# Reading a Nanobody Interface with LolA, Side Chain by Side Chain

A lone tryptophan sits on a strand of our site, among charged side chains and near a leucine-rich loop. It belongs to LolA, the outer membrane lipoprotein carrier protein of Gammaproteobacteria.

Here is the target: MARRSGWIETGCWLLLWLCVSPVWAGDLAAKLALDQPRQFRYQETRHLALLAKPWRGSGFMIADPDGTLVKLQLLPERLVLIATPEELLYYDPVASERRRLALPSSLPQVQGIVLLQHLLRGDLEAVSREFNLEEQETETGWRLVLTPKRPDSPFRRVILGEDDKGRYLTVEERDGDCSLTRLTPDEAGARLKVRIARLLQQAKGE

And here is our starting binder, a nanobody: QVQLQESGGGLVQAGGSLRLSCAASGNTSFLKNMGWYRQAPGKEREFVAAITSLGERAYADSVKGRFTISRDNAKNTVYLQMNSLKPEDTAVYYCASGNLRYWGQGTQVTVSS

Computed backbone of the complex, before any changes:
């Protein structure tokens, strides 16, 4: 009796497709992972509908393996933003204003800093909860393209990449605003934890 | 639906100061950047100052160093502190949302020489 017509080859094929792991796992996550705190110089250009010409800012960012991110803007004016795993701290010395916000937060204005917090320490699992991730090789480097899973996301597309000029981040917002940030490695090591602690004291008003 | 309401305009002598306020109400969850524009009679509306929800600021060259924009996100309010006022600053000042979709009715600032 021939049993060749009874084989279920299509079922095996379908099971193989259901077991495919996320493509972004492995090499890129390892390249982005932090083994120690790292400081970057940053230069940011923003194209906002509200402005007649591009806005430019610069300063430092410090990313810590524990999930703390510091954004210290020095130009055009000093501004301190610190995202810990539990809260966002904001210090505006020009206005003599401090704010603290619990994390996680659904506020759209906070989502950009939290995304940067995850990206700069290589926590792609956290990013993948809110974004579809696509890794691309380019002629001079690589790109990680983020598209939001939710239709009400404030983001249209975010790209973290590296080219022959170094690391960059582009953010395209759903309302048409966009930005480009260039990141240059500056400093690394455990002494940055002391700098983070001092900036935290400043943001808290201590 | 967002409503913007300016206050704090008036008549002031050259060299004086004024503080404008812009209170936002309604569905303010879309407001991230806020700003001030002004319009003198017979002139085009021009950019004055802007602030992001995280406190990043931009100014027109003509007001830099004299004007300071700030915001209180808990109150959905944006402020414009105007110091060292000049007759050239005379205009109707408008609060605007960052997408330029929502505008206040304007507040008159008059600087006499």
């Amino acid at each position: 009796m021939a049993r060749r017509s009874g084989w279920i080859e299509t079922g095996c094929w379908l099971l193989l497709w259901l077991c495919v792991s996320p493509v972004w796992a492995g090499d890129l996550a390892a390249k982005l992972a932090l083994d120690q705190p790292r400081q970057f110089r940053y230069q940011e250009t923003r194209h906002l509908a509200l402005l007649a010409k591009p806005w430019r800012g610069s300063g430092f960012m410090i990313a810590d393996p524990d999930g703390t991110l510091v954004k210290l803007q020095l130009l055009p004016e000093r501004l301190v933003l610190i995202a810990t795993p539990e809260e966002l701290l904001y210090y505006d010395p020009v206005a003599s204003e401090r704010r603290r916000l619990a994390l996680p937060s659904s506020l759209p204005q906070v989502q950009g800093i939290v995304l940067l917090q995850h990206l700069l320490r290589g926590d792609l699992e956290a990013v993948s909860r809110e974004f579809n991730l696509e890794e691309q090789e380019t002629e001079t480097g690589w790109r990680l393209v983020l598209t939001p899973k939710r239709p009400d996301s404030p983001f249209r597309r975010v790209i973290l990449g590296e080219d022959d000029k170094g690391r960059y981040l582009t953010v395209e917002e759903r309302d048409g605003d966009c930005s480009l940030t260039r990141l240059t490695p500056d400093e690394a090591g455990a002494r940055l934890k002391v700098r983070i602690a001092r900036l935290l004291q400043q943001a808290k008003g201590e | 639906q967002v409503q913007l309401q300016e206050s704090g305009g008036g008549l002031v002598q050259a060299g004086g100061s004024l503080r404008l306020s812009c209170a936002a109400s309604g569905n303010t969850s879309f407001l991230k950047n806020m700003g001030w524009y002004r319009q003198a009679p017979g002139k085009e509306r021009e950019f004055v100052a802007a602030i992001t929800s995280l406190g990043e600021r931009a100014y027109a060259d003509s007001v830099k160093g004299r004007f300071t924009i700030s915001r209180d996100n808990a109150k959905n309010t944006v402020y414009l502190q105007m110091n060292s006022l000049k007759p050239e600053d005379t205009a109707v000042y408008y609060c605007a949302s960052g997408n330029l979709r929502y505008w206040g009715q304007g507040t008159q600032v008059t600087v006499s020489s």

We number each chain sequentially, without an antibody scheme. Every structure and outcome here is computed, and none is measured. Each mutant is built on the best design so far, which we call the reference, and compared with it.

## 1. Gly35 to Ile and Asn99 to Met

We flag Gly35 to Ile in CDR1, with Asn99 to Met in CDR3, as a large predicted affinity loss. The original residues only graze the target's Leu50 and Ala49, respectively. The mutant cannot be placed reliably on LolA, so no new contacts explain the result, and we keep the starting design.

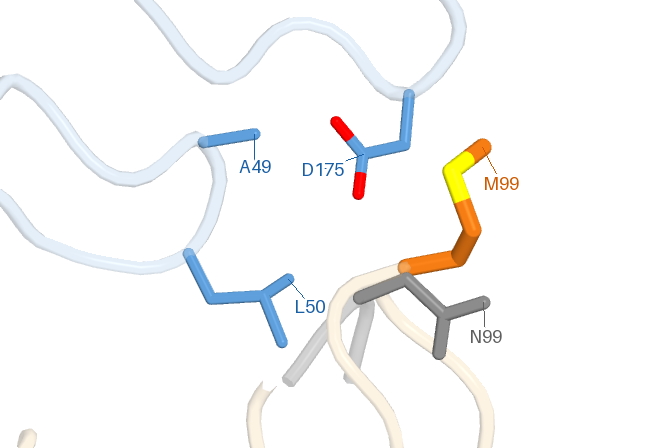
Asn99 to Met, with the old side chain gray, the new one orange, and target Ala49, Leu50 and Asp175 blue. Only one of the repeated predictions is pictured each time, with dashes for its possible hydrogen bonds; the text counts only contacts that most of the models share.

## 2. Arg57 to Thr and Ser97 to Asn

With Arg57 to Thr and Ser97 to Asn, the binder is expected to bind far less readily. In CDR2, Arg57 forms salt bridges with target Glu77 and Asp92, while its backbone hydrogen-bonds to target Trp55. Threonine keeps none of these bonds. Position 97, in CDR3, merely brushes target Leu50 either way, so suspicion falls on the lost arginine.

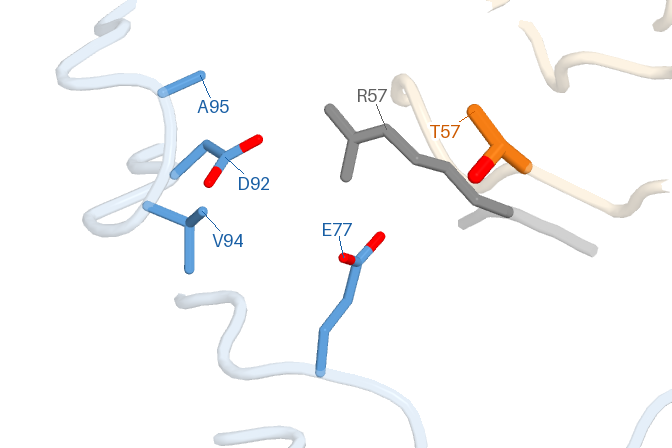
Arg57 to Thr, beside target Glu77, Asp92, Val94 and Ala95.

## 3. Arg57 to Val and Leu100 to Val

The mutant with Arg57 to Val and Leu100 to Val is predicted to bind much worse. Val57 preserves the backbone bond to target Trp55 and rests against Glu77, but has no charge to offer. In CDR3, the shorter Val100 keeps target Leu50 and loses Ala49. Either substitution could contribute.

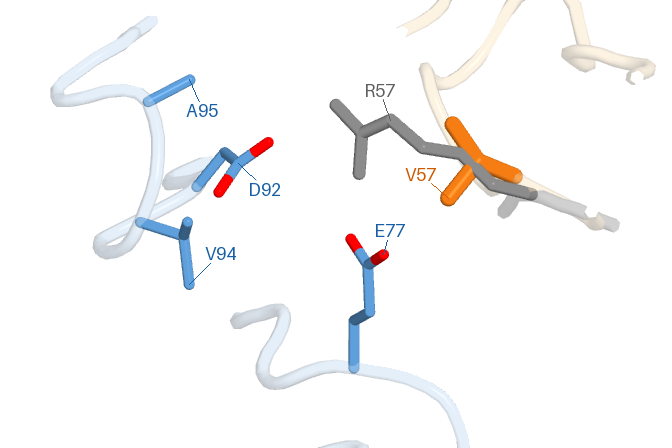
Arg57 to Val, with target Glu77, Asp92, Val94 and Ala95.

## 4. Ser29 to Arg and Gly55 to Ile

For Ser29 to Arg with Gly55 to Ile, the predicted outcome is a gain of affinity. Position 29, in CDR1, hardly reaches target Pro108 before or after. In CDR2, isoleucine settles against target Leu79 and Tyr90, which glycine only skims. Covering that hydrophobic surface plausibly helps, though the substitutions come together and the pose shifts. Both enter the reference.

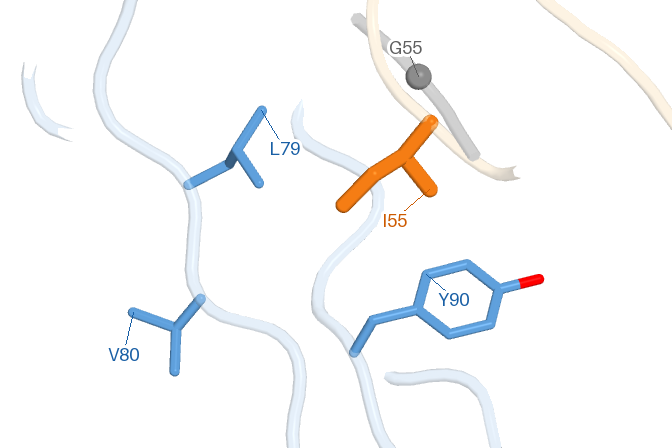
Gly55 to Ile, beside target Leu79, Val80 and Tyr90.

## 5. Thr52 to Asp and Ile55 to Met

Relative to the reference, Thr52 to Asp and Ile55 to Met, both in CDR2, make a poorer predicted binder. Thr52 hydrogen-bonds to target Arg46 and touches Leu48, whereas aspartate meets target Gln109. Methionine keeps target Tyr90 but trades Leu79 for Arg99. The pose moves, and the binder's Arg57 loses its salt bridge to target Glu77, leaving several possible causes.

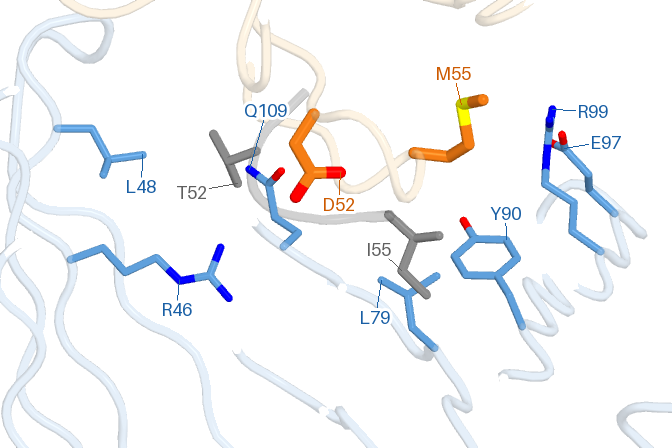
Thr52 to Asp and Ile55 to Met, among target Arg46, Leu48, Leu79, Tyr90, Arg99 and Gln109.

## 6. Ser53 to Thr and Leu54 to Pro

We flag Ser53 to Thr with Leu54 to Pro as a predicted affinity loss. Position 53 stays in faint contact with target Arg46 and Gln109. Leu54 lies against target Leu88 and Tyr90, and proline retains only the tyrosine. Proline also restricts the backbone, which may suit CDR2 poorly, but its effect is not isolated.

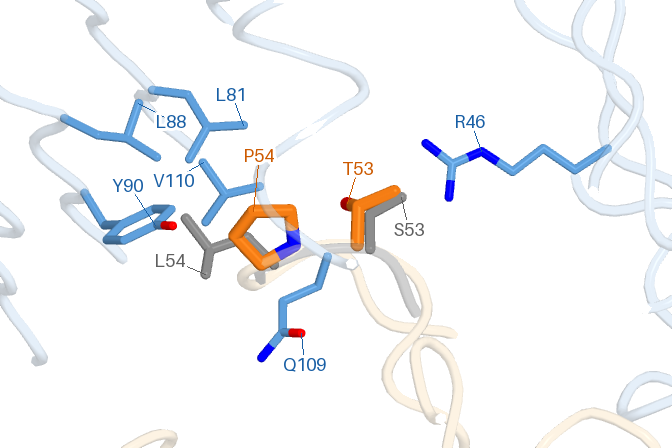
Ser53 to Thr and Leu54 to Pro, with target Arg46, Leu88, Tyr90 and Gln109.

## 7. Phe30 to Gly and Glu56 to Gln

With Phe30 to Gly and Glu56 to Gln, the binder is expected to bind more readily. In CDR2, Glu56 forms salt bridges with target Arg46 and Lys71. Glutamine instead hydrogen-bonds to target Glu44 and Arg46, still leaning on Trp55. An amide both donates and accepts hydrogen bonds, which may suit these mixed charges.

Meanwhile, Gly30 in CDR1 gives up target Asp152 and Arg174, the pose shifts, and the binder's Lys32 regains its original salt bridges with target Asp175 and Asp177. We cannot divide the credit, and both substitutions go forward.

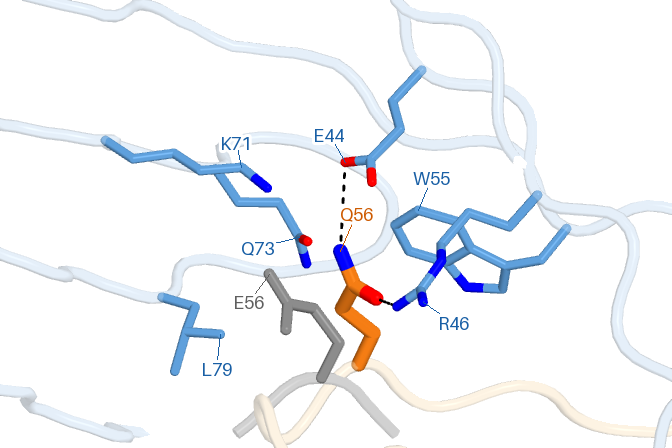
Glu56 to Gln, among target Glu44, Arg46, Trp55 and Lys71.

## 8. Arg57 to Met

The Arg57 to Met mutant is predicted to bind far worse. Arginine engages target Trp55, Glu77, Asp92 and Val94, while methionine finds no lasting partner. Over in CDR1, Lys32 also loses its bridges to target Asp175 and Asp177. This substitution stands alone, and it suggests that a long side chain without the charge is not enough.

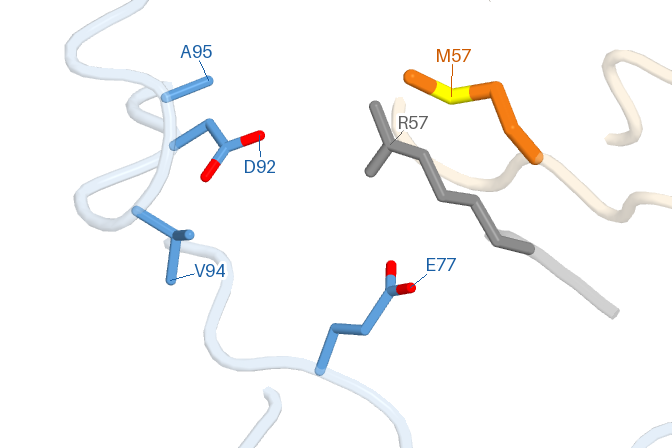
Arg57 to Met, beside target Glu77, Asp92, Val94 and Ala95.

## 9. Asn33 to Gly

For Asn33 to Gly, the computed outcome is a loss of affinity. This CDR1 asparagine rests on target Leu50 and hydrogen-bonds to Asp177. Glycine leaves only a trace of the leucine contact. The small polar side chain probably helps by linking the hydrophobic loop to the acidic patch.

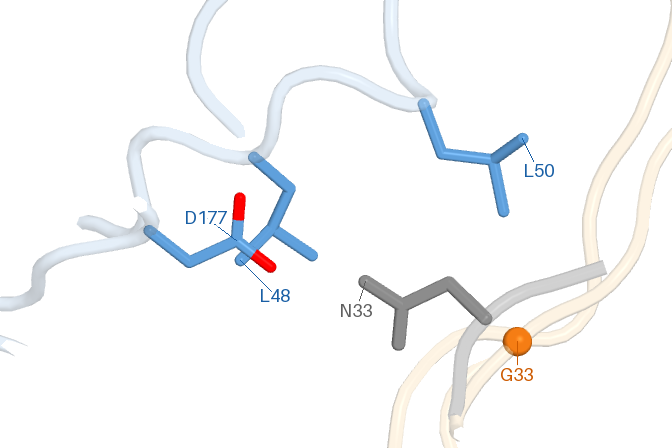
Asn33 to Gly, with target Leu48, Leu50 and Asp177.

## 10. Ser53 to Phe

Relative to the reference, Ser53 to Phe makes a better predicted binder. Serine contacts target Gln109, and the aromatic ring extends to Val110 in the same helix, plausibly burying more nonpolar surface. The backbones of the binder's Arg29 and Leu31 also gain hydrogen bonds to target Gln109. Phe53 joins the reference.

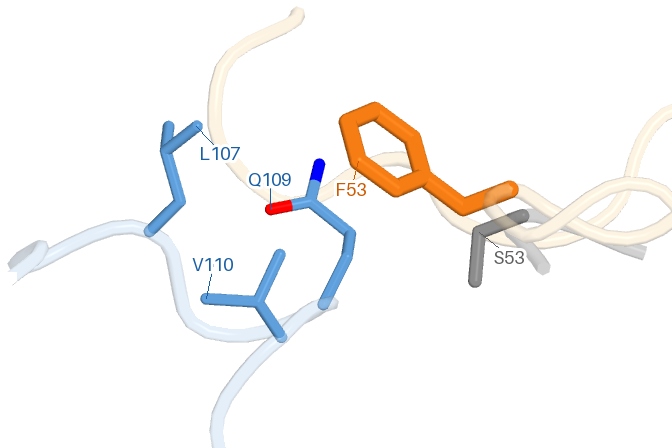
Ser53 to Phe, beside target Leu107, Gln109 and Val110.

## 11. Phe53 to Tyr and Asn99 to Ser

We flag Phe53 to Tyr with Asn99 to Ser as making little difference to predicted affinity. Tyrosine covers target Gln109 and Val110 as phenylalanine does. Serine gives up the asparagine's hydrogen bonds to target Asp175 and Asp177, so those seem dispensable. The reference stays.

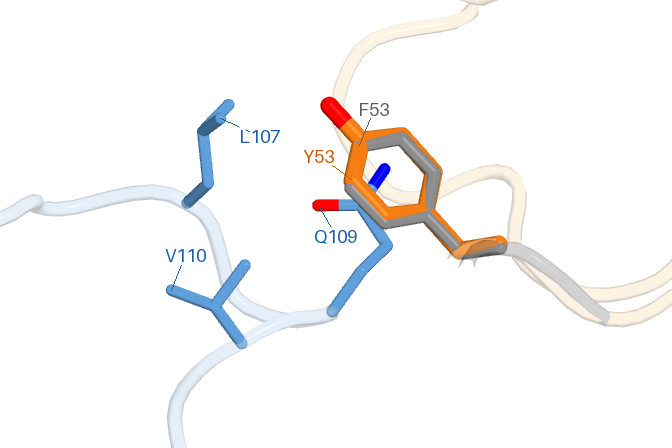
Phe53 to Tyr, with target Leu107, Gln109 and Val110.

## 12. Leu54 to Ile

With Leu54 to Ile, the binder is expected to bind about as before. Leucine now nestles against target Leu81, Tyr90 and Ile113, whereas isoleucine makes only glancing contacts. The contacts do not explain why this costs so little. We retain leucine.

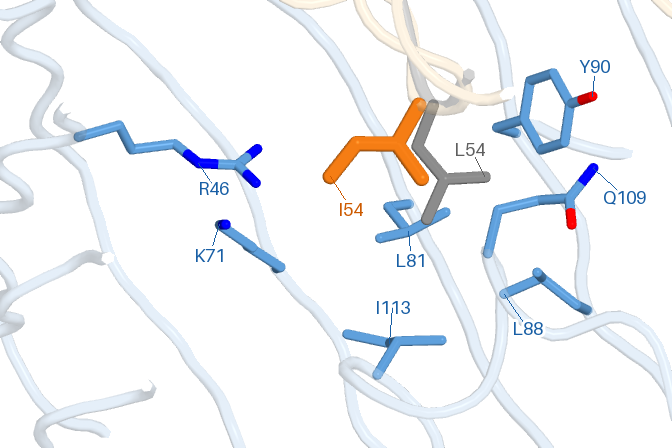
Leu54 to Ile, among target Arg46, Lys71, Leu81, Tyr90 and Ile113.

## 13. Gln56 to Ala and Asn99 to Met

The mutant with Gln56 to Ala and Asn99 to Met is predicted to bind about as well. Alanine keeps target Trp55 but drops the hydrogen bonds to Glu44, Arg46 and Gln73. Methionine lies along target Ala49 and Asp175 through Asp177 without hydrogen bonding. Unless the substitutions offset each other, the glutamine's bonds matter less than they appear to. Neither is adopted.

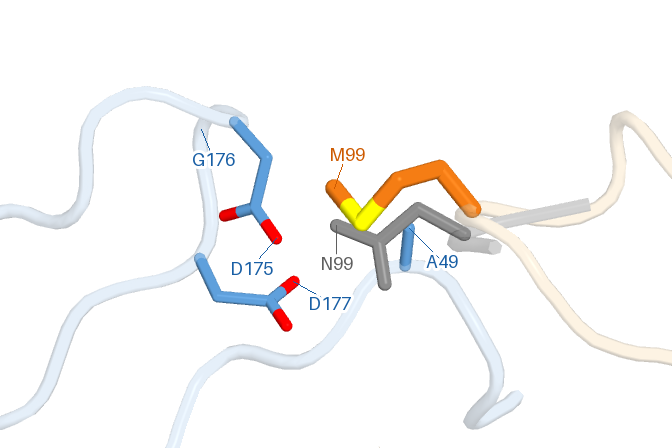
Asn99 to Met, beside target Ala49, Asp175, Gly176 and Asp177.

## 14. Gln56 to Lys and Arg57 to Lys

For Gln56 to Lys with Arg57 to Lys, the predicted outcome is a loss of affinity. Lys56 pairs with target Glu44 but brings positive charge close to Arg46 and Lys71. Lys57 keeps the salt bridges and backbone bond, yet loses arginine's close fit against target Glu77 and Val94. Repulsion, looser packing or both could be responsible.

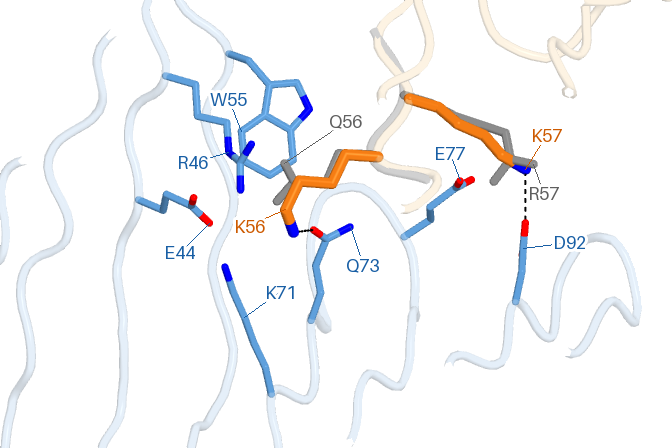
Gln56 to Lys and Arg57 to Lys, among target Glu44, Arg46, Lys71, Glu77 and Asp92.

## 15. Arg57 to Ile and Asn99 to Tyr

Relative to the reference, Arg57 to Ile and Asn99 to Tyr make a far poorer predicted binder. Ile57 holds only the backbone bond to target Trp55. Tyr99 replaces hydrogen bonds with packing along target Ala49, Asp175 and Gly176. Since mutants 11 and 13 tolerate changes at binder position 99, the missing salt bridges are the likelier cause.

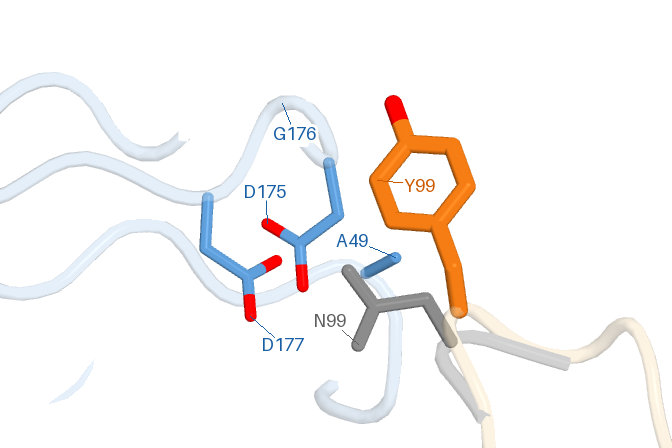
Asn99 to Tyr, with target Ala49, Asp175, Gly176 and Asp177.

## 16. Thr28 to Asp and Arg57 to Val

We flag Thr28 to Asp with Arg57 to Val as a large predicted affinity loss. In CDR1, position 28 gives up only a light touch on target Gln109. Valine again keeps the backbone bond to target Trp55 and forfeits the bridges to Glu77 and Asp92, probably the greater cost.

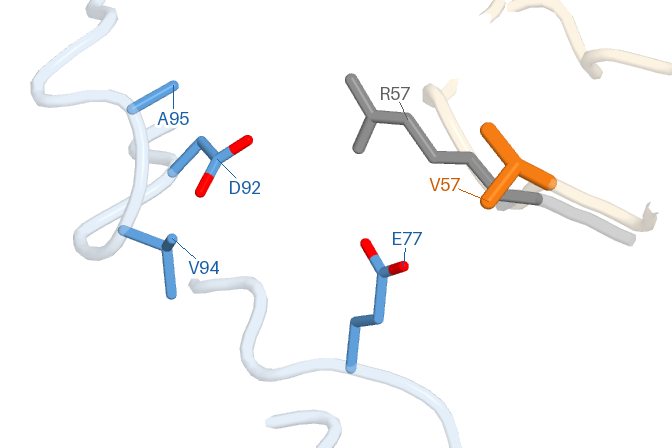
Arg57 to Val, beside target Glu77, Asp92, Val94 and Ala95.

## What LolA wants from a binder

Our best design is mutant 10, predicted to bind far better than the start. It carries Ser29 to Arg, Phe30 to Gly, Ser53 to Phe, Gly55 to Ile and Glu56 to Gln.

Here is its sequence: QVQLQESGGGLVQAGGSLRLSCAASGNTRGLKNMGWYRQAPGKEREFVAAITFLIQRAYADSVKGRFTISRDNAKNTVYLQMNSLKPEDTAVYYCASGNLRYWGQGTQVTVSS

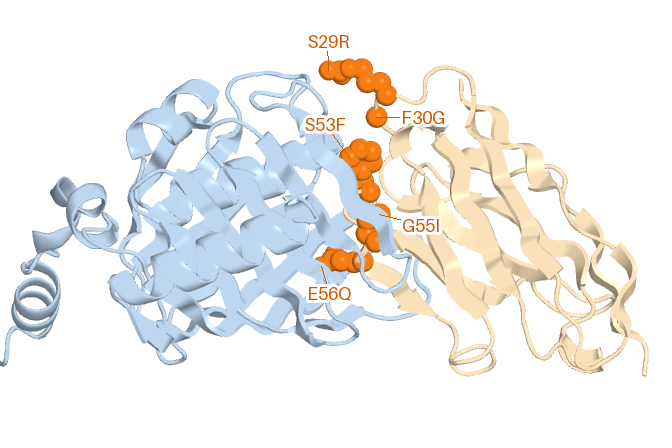
The whole final complex, with the target pale blue, the binder pale orange, and side chains that differ from the start as orange spheres.

Above all, the predictions favor arginine at binder position 57, facing target Glu77 and Asp92. Every mutant with an uncharged residue there fares far worse, while the one with lysine loses less.

Nearby in CDR2, they favor an aromatic ring at 53 against target Gln109 and Val110, and leucine or isoleucine at 54. Isoleucine at 55 appears to suit target Leu79 and Tyr90, although it shares its gain with the binder's Arg29. At binder position 56, neutral glutamine or alanine serves.

In CDR1, the predictions favor keeping Asn33. Lys32 meets the target's acidic patch, and framework Tyr37 and Phe47 meet its leucine-rich loop, though no mutant tests these residues. Binder position 99 seems more permissive.

The predictions argue against removing the charge at 57 or the side chain at 33. With less certainty, because each comes paired with another substitution, they also discourage isoleucine at 35, aspartate at 52, proline at 54, methionine at 55 and lysine at 56.